# Side-chain changes in an antibody Fv against the sulfurtransferase TusA

The target is the sulfurtransferase TusA from Alphaproteobacteria, a member of a family of small sulfur-carrier proteins. The binder is an antibody Fv, made of a VH and a VL domain.

Target sequence: MSVTKTLDLKGLKCPLPVLKTRKALTTLQPGDRLEVLTTDPMAAIDIPHFCNEAGHHLIESSTSDTEGTFLLEKGDR

Starting design: VH: QVQLVQSGAEVKKPGASVKVSCKAFGYLSTYTLAHWVRQAPGQGLEWVGWILPIDGSTNYAQKFQGRVTMTRDTSISTAYMELSRLRSDDTAVYYCARELLRIDVMGIWGQGTMVTVSS VL: DIQMTQSPSSVSASVGDRVTIACRASESIDEDLNWYQQRPGKAPQLLIYAADNLHSGVPSRFSGSGSGTDFTLTINSLQPEDFATYYCQQSYSDPITFGGGTKLEIK

Folding the sequences together gives this model.
């Protein structure tokens, strides 16, 4: 599966990861995939909740206390 | 449709504080920024800062650091901006504006609150 | 901080005219440039986001273009309701900054 864009947000703290994820998704087309890399544990709460509200899809995630990787797909809402 | 309704006009003396409210009517995500923007009479737009309702985090323009406090009460869909140690050059219309959910732009604006600071 | 410079500061035009307003950023902001219209005595309203996307309900006579540092708002065939002040705004990084505005007046 190709990824249209990878967003490296390691080192950034809440709320910056979710805000930058929102911004990146605005420039994509429905069906495009965005990979997001984080270190702030709050991103594991914020990114999925935002995607659910906005109609984007969380395809895959891998999270720990210190790192997170999120594969998102821009929704066709 | 979401509407933002702000509190009424205020007249203050220098050194006082003012707290402006901005209540949202209609559905509004707590993951969208609430911005405050002011406009002095006859002048352009000046960004004051934002608050993110989900966690209450803020970011203020450097000019206002130490004088502005933004808060919110998500149970009543209301954001607040308090500006202290008012001076005459704080006289302006203060707007609240909310970002749209799927685009990070100020797409929804309140009607504005005139704050007049005079001795 | 990213400075936004608009030109001209004012323009006189007639109904039916084509008007172009320029906005320049002090450093590259990619396409993160928005345009707002403010009618006298009213709050600003979003016209265009991400340089060239019309907001819902905005007439097609409005268009935006540009990327990097140089951006343009174009209004084709001006209507009476278009006489207002126009602001550009970058959303690339905090602090959020606006251009100084362009007042469009009836000739």
């Amino acid at each position: 599966m190709s990824v249209t864009k990878t967003l490296d947000l390691k080192g950034l703290k809440c709320p910056l990861p979710v805000l930058k994820t929102r911004k990146a998704l605005t420039t994509l087309q429905p069906g495009d995939r965005l990979e997001v890399l984080t270190t702030d544990p709050m991103a594991a709460i914020d990114i999925p909740h935002f995607c659910n509200e906005a109609g984007h899809h969380l395809i895959e995630s891998s999270t720990s206390d210190t790192e997170g990787t999120f594969l998102l797909e821009k929704g066709d809402r | 449709q979401v509407q933002l309704v702000q509190s009424g006009a205020e007249v203050k003396k220098p050194g006082a504080s003012v707290k402006v409210s901005c209540k949202a009517f209609g559905y509004l995500s707590t993951y969208t920024l609430a911005h405050w923007v002011r406009q002095a009479p006859g002048q352009g737009l000046e960004w004051v800062g934002w608050i993110l309702p989900i966690d209450g985090s803020t970011n203020y323009a450097q000019k206002f650091q130490g004088r502005v406090t933004m808060t919110r009460d998500t149970s009543i869909s209301t954001a607040y901006m308090e500006l202290s140690r008012l001076r005459s050059d704080d006289t302006a219309v203060y707007y609240c504006a909310r970002e749209l959910l799927r685009i990070d732009v100020m797409g929804i604006w309140g009607q504005g609150t005139m704050v007049t600071v005079s001795s | 901080d990213i400075q936004m410079t608009q030109s001209p500061s004012s323009v006189s035009a007639s109904v039916g005219d084509r008007v172009t307003i320029a906005c320049r950023a002090s450093e590259s902001i990619d396409e993160d440039l928005n345009w707002y219209q403010q009618r006298p005595g009213k709050a600003p309203q979003l016209l265009i986001y991400a340089a060239d996307n019309l907001h819902s309900g905005v007439p097609s006579r409005f268009s935006g273009s540009g990327s990097g540092t140089d951006f343009t708002l174009t209004i084709n065939s001006l209507q009476p309701e278009d006489f207002a002040t126009y602001y550009c705004q970058q959303s690339y990084s905090d602090p959020i900054t606006f251009g100084g505005g362009t007042k469009l007046e009836i000739k």

The site on TusA is mostly helical. One stretch supplies Val18, Leu19, Arg22, Lys23 and Thr26, with Cys14 and Pro15 in the loop before it. Another supplies Met42, Ile45, Asp46, His49, Phe50, Glu53 and Ala54. Gly55, His56 and the C-terminal residues Lys74 to Arg77 complete a surface that mixes hydrophobic groups with charges of both signs.

Binder residues carry the label VH or VL, and unlabelled residues belong to TusA. Numbering runs sequentially along each chain and follows no antibody scheme. All structures and changes in binding described here come from computation, not from laboratory measurement. Each candidate makes one change to the parent, the best design so far, and is compared with it.

## Candidate 1: VH Leu33 to Trp

Changing VH Leu33 to Trp is expected to lower affinity for TusA. In the parent, this CDR-H1 leucine rests against Leu19, a hydrophobic residue that VH Trp50 also contacts. The candidate yields no reliable model of the complex, so its contacts are unknown. A reasonable inference is that a second indole ring is too bulky for the space around Leu19. The starting design remains the parent.

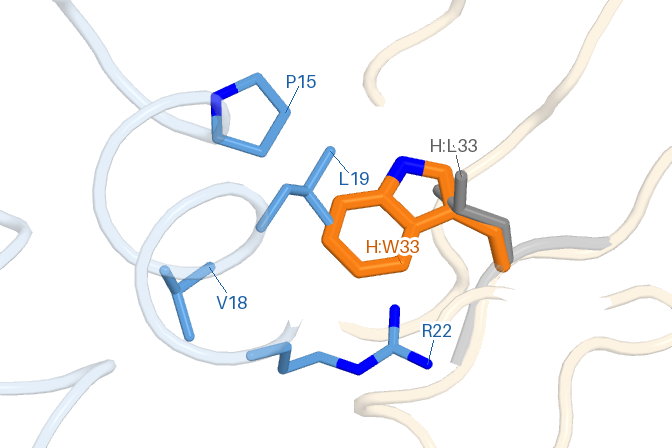
VH Leu33 to Trp, overlaid on the parent's pose, with the old side chain in gray, the new one in orange, and TusA Pro15, Val18, Leu19 and Arg22 in blue. Dashes in these pictures mark polar contacts in a single prediction; a bond that most other predictions lack is treated as absent in the text.

## Candidate 2: VL Asp32 to Ala

Binding is evaluated for VL Asp32 to Ala, and the change is predicted to hurt it. The aspartate, in CDR-L1, forms a salt bridge with Lys23. Alanine has neither the charge nor the reach to do the same, which probably explains the loss, although the candidate cannot be placed on the target with confidence. The aspartate stays.

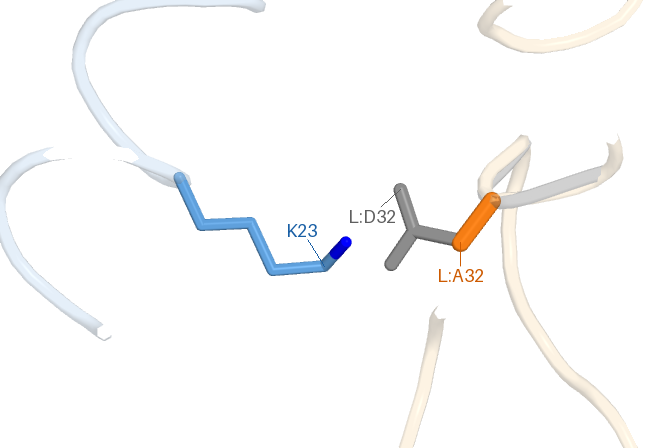
VL Asp32 to Ala, overlaid on the parent's pose, beside TusA Lys23.

## Candidate 3: VH Leu101 to Glu

Changing VH Leu101 to Glu is predicted to leave the Fv a weaker binder of TusA. This CDR-H3 leucine lies against Phe50, Glu53 and Ala54. No dependable pose emerges for the glutamate, but in the parent's arrangement it would bring a negative charge close to Glu53 and to nonpolar surface. Repulsion and the cost of stripping water from a carboxylate are both plausible penalties. The change is dropped.

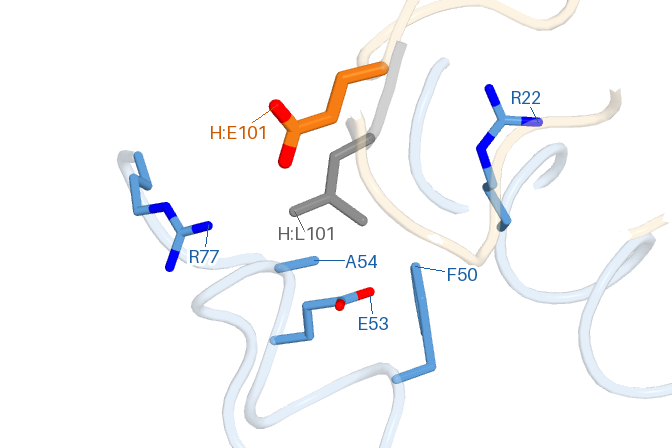
VH Leu101 to Glu, with TusA Arg22, Phe50, Glu53, Ala54 and Arg77.

## Candidate 4: VL Asp32 to Thr

With VL Asp32 changed to Thr, the target is predicted to be engaged less well than by the parent. Threonine offers a hydroxyl for hydrogen bonding but cannot reproduce the salt bridge to Lys23. The modelled complex is too uncertain to read, yet the outcome suggests that polarity alone does not replace the charge. The parent is unchanged.

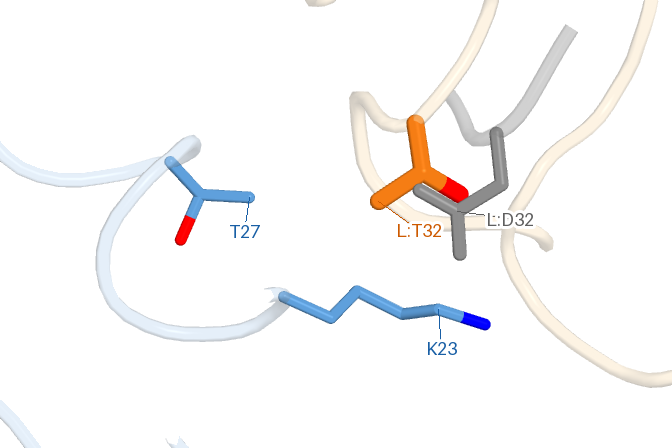
VL Asp32 to Thr, with TusA Lys23 and Thr27.

## Candidate 5: VH Asp104 to Ile

Changing VH Asp104 to Ile is expected to raise affinity for TusA greatly. The CDR-H3 aspartate lies against Lys23 and forms a salt bridge with it. Isoleucine gives up that bridge, keeps the packing against Lys23 and extends it to Thr26. Nearby, VH Arg102 gains a hydrogen bond to His56.

A lysine has a hydrocarbon stem as well as a charged tip. Since VL Asp32 already pairs with the charge of Lys23, covering its stem and the neighbouring threonine may be worth more than supplying a second acid. This candidate becomes the parent.

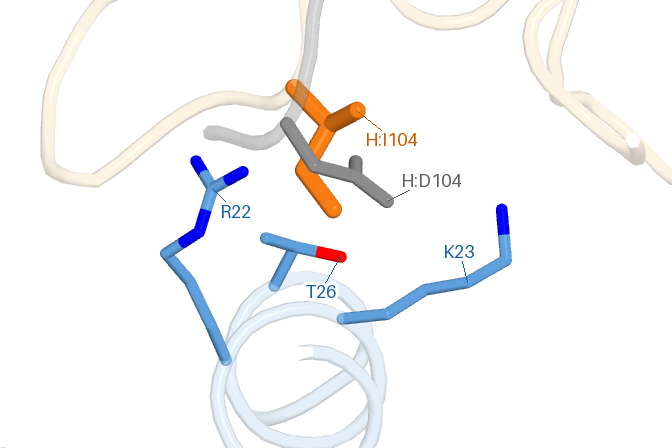
VH Asp104 to Ile, with TusA Arg22, Lys23 and Thr26.

## Candidate 6: VH Tyr27 to Lys

When VH Tyr27 to Lys is evaluated, it makes about no difference to predicted binding. The CDR-H1 tyrosine donates a hydrogen bond to Glu53. Lysine, despite its complementary charge, finds no lasting contact with the target, while VH Tyr31 now leans on Glu53. Either the original bond contributes little or the new packing offsets its loss. The parent keeps its tyrosine.

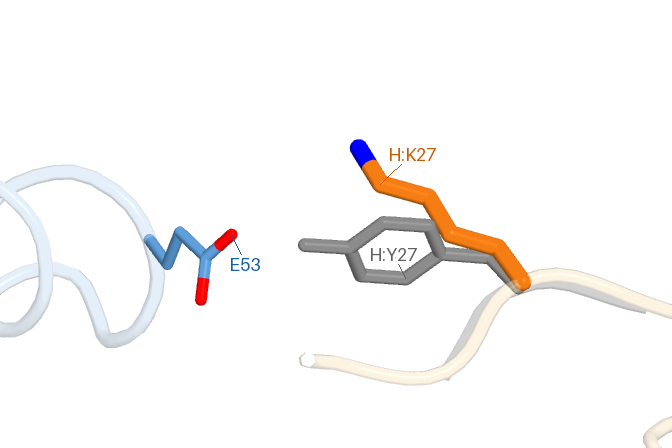
VH Tyr27 to Lys, with TusA Glu53.

## Candidate 7: VL Asp32 to Asn

The change of VL Asp32 to Asn is expected to make the Fv a weaker binder. Asparagine has nearly the size and shape of aspartate but is neutral, and the salt bridge to Lys23 dwindles to a glancing contact. Such a close substitution is good evidence that the charge itself matters here. The change is not kept.

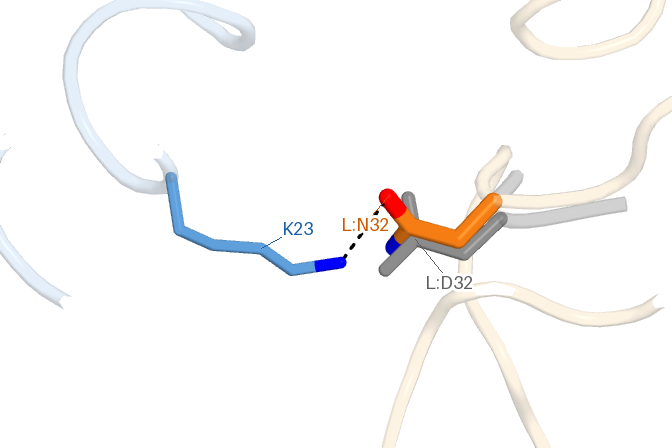
VL Asp32 to Asn, with TusA Lys23.

## Candidate 8: VL Asp32 to Tyr

With VL Asp32 changed to Tyr, the computed engagement of TusA is far poorer than the parent's. Tyrosine removes the charge that pairs with Lys23, as alanine, threonine and asparagine do. Its large ring may also crowd the interface, but there is no trustworthy pose in which to check this. The aspartate is again retained.

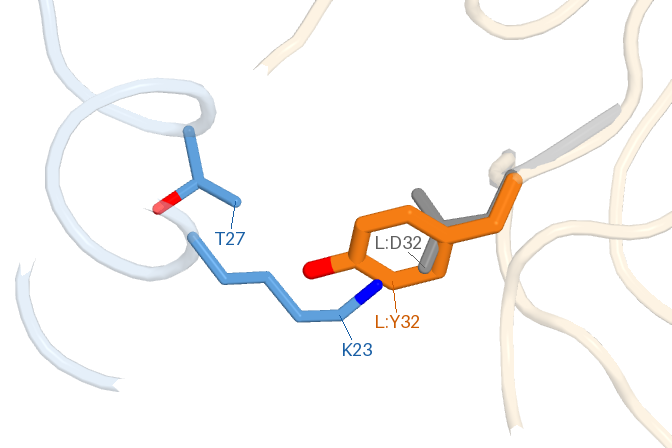
VL Asp32 to Tyr, overlaid on the parent's pose, with TusA Lys23 and Thr27.

## Candidate 9: VH Thr30 to Gly

Changing VH Thr30 to Gly is expected to raise affinity by a large margin. The CDR-H1 threonine has no consistent contact with the target, and glycine only grazes Glu53, so the contacts do not explain the gain. Glycine can adopt backbone angles that are unfavorable for threonine, and it might let the loop settle more comfortably between VH Ser29 and VH Tyr31, but this is conjecture. The candidate becomes the parent, carrying both VH Gly30 and VH Ile104.

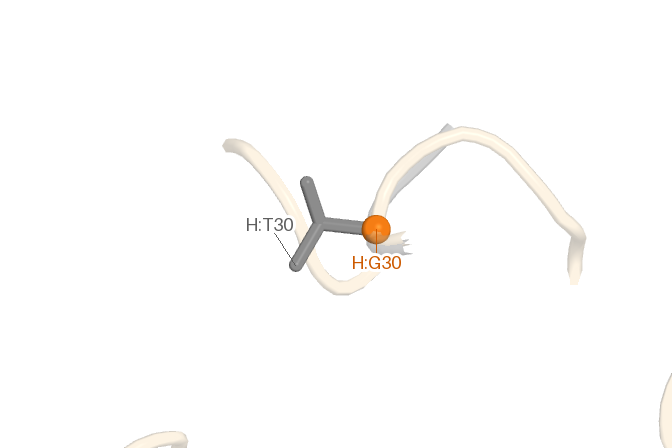
VH Thr30 to Gly, with no TusA residue near enough to be drawn.

## Candidate 10: VH Ile104 to Glu

Binding is evaluated for VH Ile104 to Glu, which is predicted to hurt it badly. In the current parent, isoleucine lies across Arg22, Lys23 and Thr26. Glutamate contacts only Lys23, with which it forms a salt bridge. Both acids tried at this position make that bridge, and both rank far below isoleucine, which suggests that broader nonpolar packing outweighs an ion pair here. The isoleucine stays.

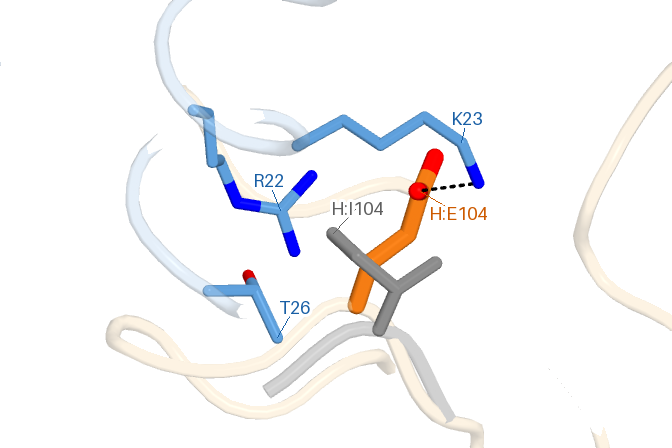
VH Ile104 to Glu, with TusA Arg22, Lys23 and Thr26.

## Candidate 11: VH Tyr31 to Asp

Changing VH Tyr31 to Asp is predicted to leave a much weaker binder. This CDR-H1 tyrosine nestles among Val18, Asp46, His49 and Phe50 and hydrogen bonds to Asp46 and His49, so it touches both helical stretches. The candidate's placement is uncertain. Aspartate is probably too short to fill the space of the ring, and its charge would be unwelcome near Asp46. The change is rejected.

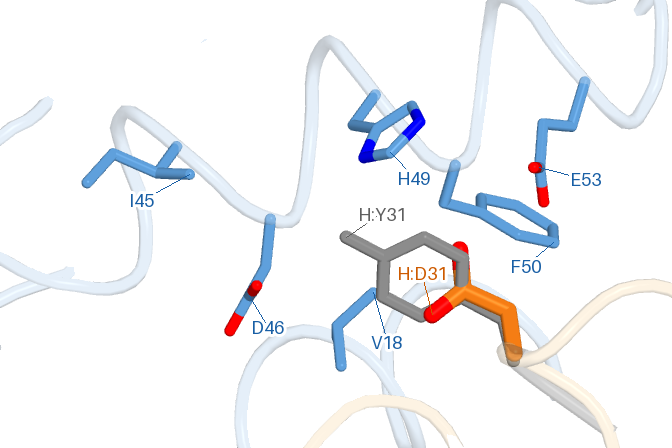
VH Tyr31 to Asp, overlaid on the parent's pose, with TusA Val18, Ile45, Asp46, His49, Phe50 and Glu53.

## Candidate 12: VH Glu99 to Tyr

With VH Glu99 changed to Tyr, the target is expected to be held far less well than by the parent. The CDR-H3 glutamate lies against Arg22 and makes a salt bridge with it. The tyrosine candidate gives no credible complex. Loss of the charge pair and the added bulk are both likely causes, and this single change cannot separate them. The glutamate is kept.

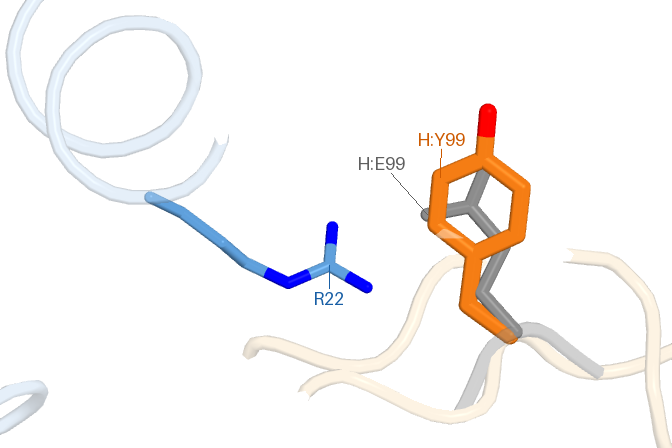
VH Glu99 to Tyr, overlaid on the parent's pose, beside TusA Arg22.

## Candidate 13: VH Leu52 to Arg

Changing VH Leu52 to Arg is expected to lower affinity sharply. The CDR-H2 leucine covers Pro15 and Leu19, whose side chains offer nothing to a charged group. The arginine's contacts cannot be assigned reliably, but a long, strongly hydrated side chain is presumably a poor match for this hydrophobic patch. The parent stands.

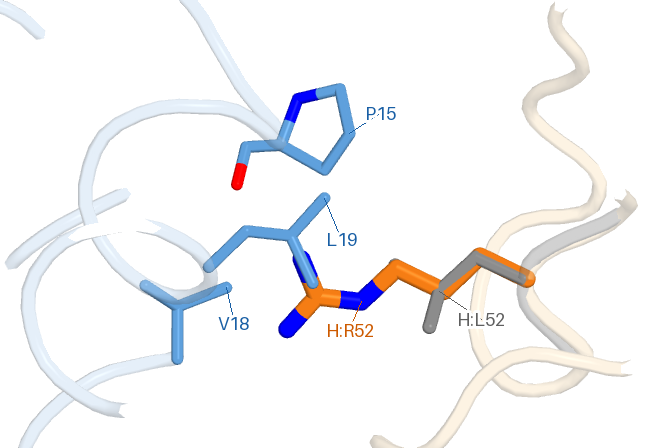
VH Leu52 to Arg, overlaid on the parent's pose, with TusA Pro15, Val18 and Leu19.

## Candidate 14: VH Leu33 to Lys

On evaluation, VH Leu33 to Lys does great harm to computed binding. The contact with Leu19 disappears, and lysine makes no stable contact in its place. Elsewhere, VH Tyr31 gains a backbone hydrogen bond to Arg22 and VH Asp55 settles against Pro15, but these do not make up the difference. Taken with the tryptophan result, this suggests that the position needs a nonpolar side chain of moderate size. The leucine remains.

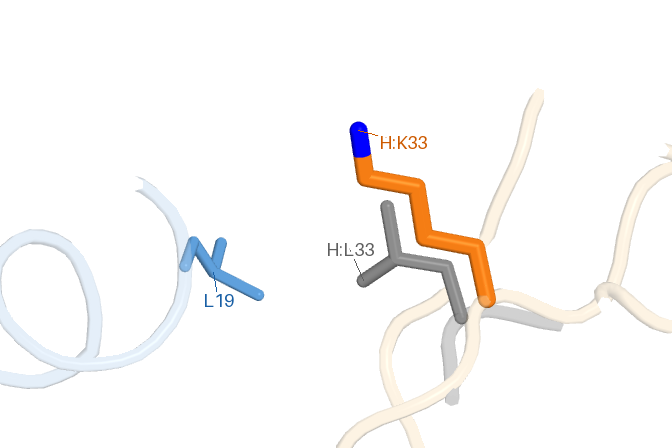
VH Leu33 to Lys, with TusA Leu19.

## Candidate 15: VH Leu101 to Gln

Changing VH Leu101 to Gln is predicted to leave the Fv about as good a binder as the parent. The leucine contacts Phe50, Glu53 and Ala54, and its backbone hydrogen bonds to Arg22, whereas glutamine holds no persistent contact. VH Tyr31 gains a backbone hydrogen bond to Arg22 but loses its packing and hydrogen bond with Asp46, and VH Tyr27 loses its bond to Glu53.

These contacts do not explain why the candidate holds its ground. The result does suggest that the trouble with glutamate here is its charge more than the loss of leucine, although the two changes are made on different parents. The glutamine is not carried forward.

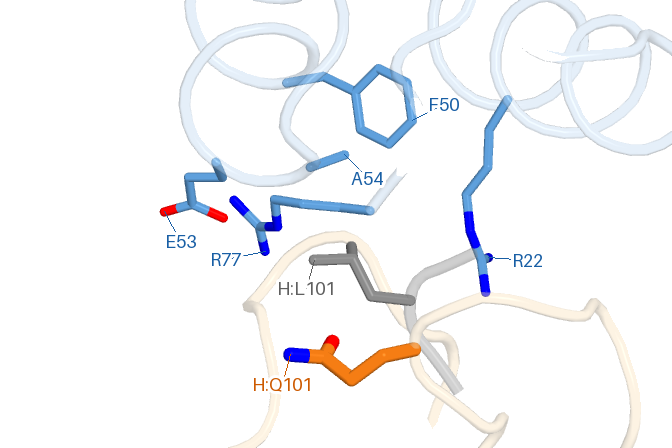
VH Leu101 to Gln, with TusA Arg22, Phe50, Glu53, Ala54 and Arg77.

## Candidate 16: VH Asp55 to His

With VH Asp55 changed to His, TusA is predicted to be engaged better than by the parent. The CDR-H2 aspartate only brushes Cys14 and Pro15. Histidine sits against Cys14, Met42 and Asp46 and forms a hydrogen bond with Asp46. Its ring plausibly suits this corner because it offers a flat face to the sulfur-containing side chains and a hydrogen bond donor to an acid that aspartate would tend to repel. The change is kept.

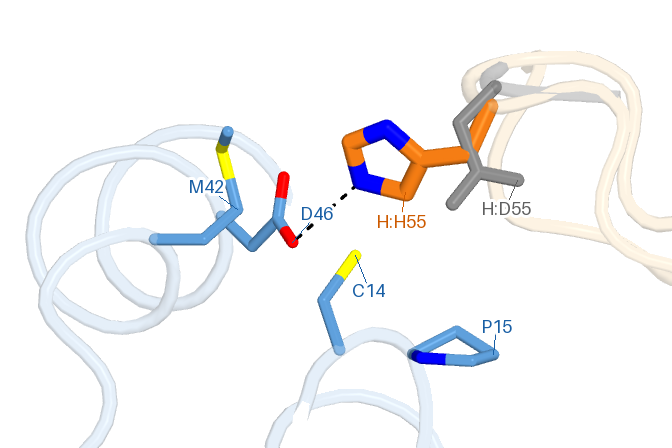
VH Asp55 to His, with TusA Cys14, Pro15, Met42 and Asp46.

## VH Thr30 to Gly, VH Asp55 to His and VH Asp104 to Ile together

Candidate 16 is the best design of the series. It carries these three VH changes with an unaltered VL, ranks far above the starting design in predicted binding, and has a confidently modelled interface.

Final design: VH: QVQLVQSGAEVKKPGASVKVSCKAFGYLSGYTLAHWVRQAPGQGLEWVGWILPIHGSTNYAQKFQGRVTMTRDTSISTAYMELSRLRSDDTAVYYCARELLRIIVMGIWGQGTMVTVSS VL: DIQMTQSPSSVSASVGDRVTIACRASESIDEDLNWYQQRPGKAPQLLIYAADNLHSGVPSRFSGSGSGTDFTLTINSLQPEDFATYYCQQSYSDPITFGGGTKLEIK

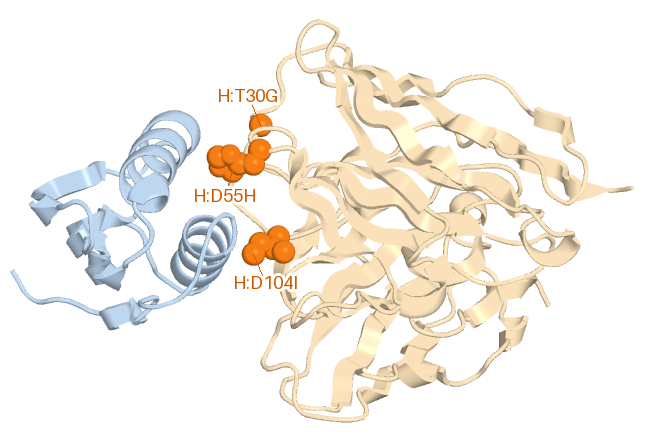
The whole final complex, with TusA in pale blue, the Fv in pale orange, and the side chains that differ from the start as orange spheres.

## What TusA wants from a binder

The predictions favor nonpolar cover over Pro15 and Leu19, supplied by VH Leu33 and VH Leu52 alongside VH Trp50, which is not varied here. They also favor tyrosine at VH 31, where a ring with a polar tip can lie against Val18 and Phe50 while bonding to Asp46 and His49.

The basic residues Arg22 and Lys23 each appear to want an acidic partner, VH Glu99 and VL Asp32 respectively. With Lys23 already paired, VH 104 does better as a hydrophobic isoleucine that reaches Thr26 than as another acid. Histidine at VH 55 extends the interface to Met42 and Asp46, and glycine is favored over threonine at VH 30 for reasons the contacts do not reveal. There is some latitude at VH 27, which tolerates lysine, and at VH 101, which tolerates glutamine.

The predictions argue against positive charges at VH 33 and VH 52, against acids at VH 31, VH 101 and VH 104, against neutral replacements for VL Asp32, and against large aromatic rings at VH 33 or VH 99.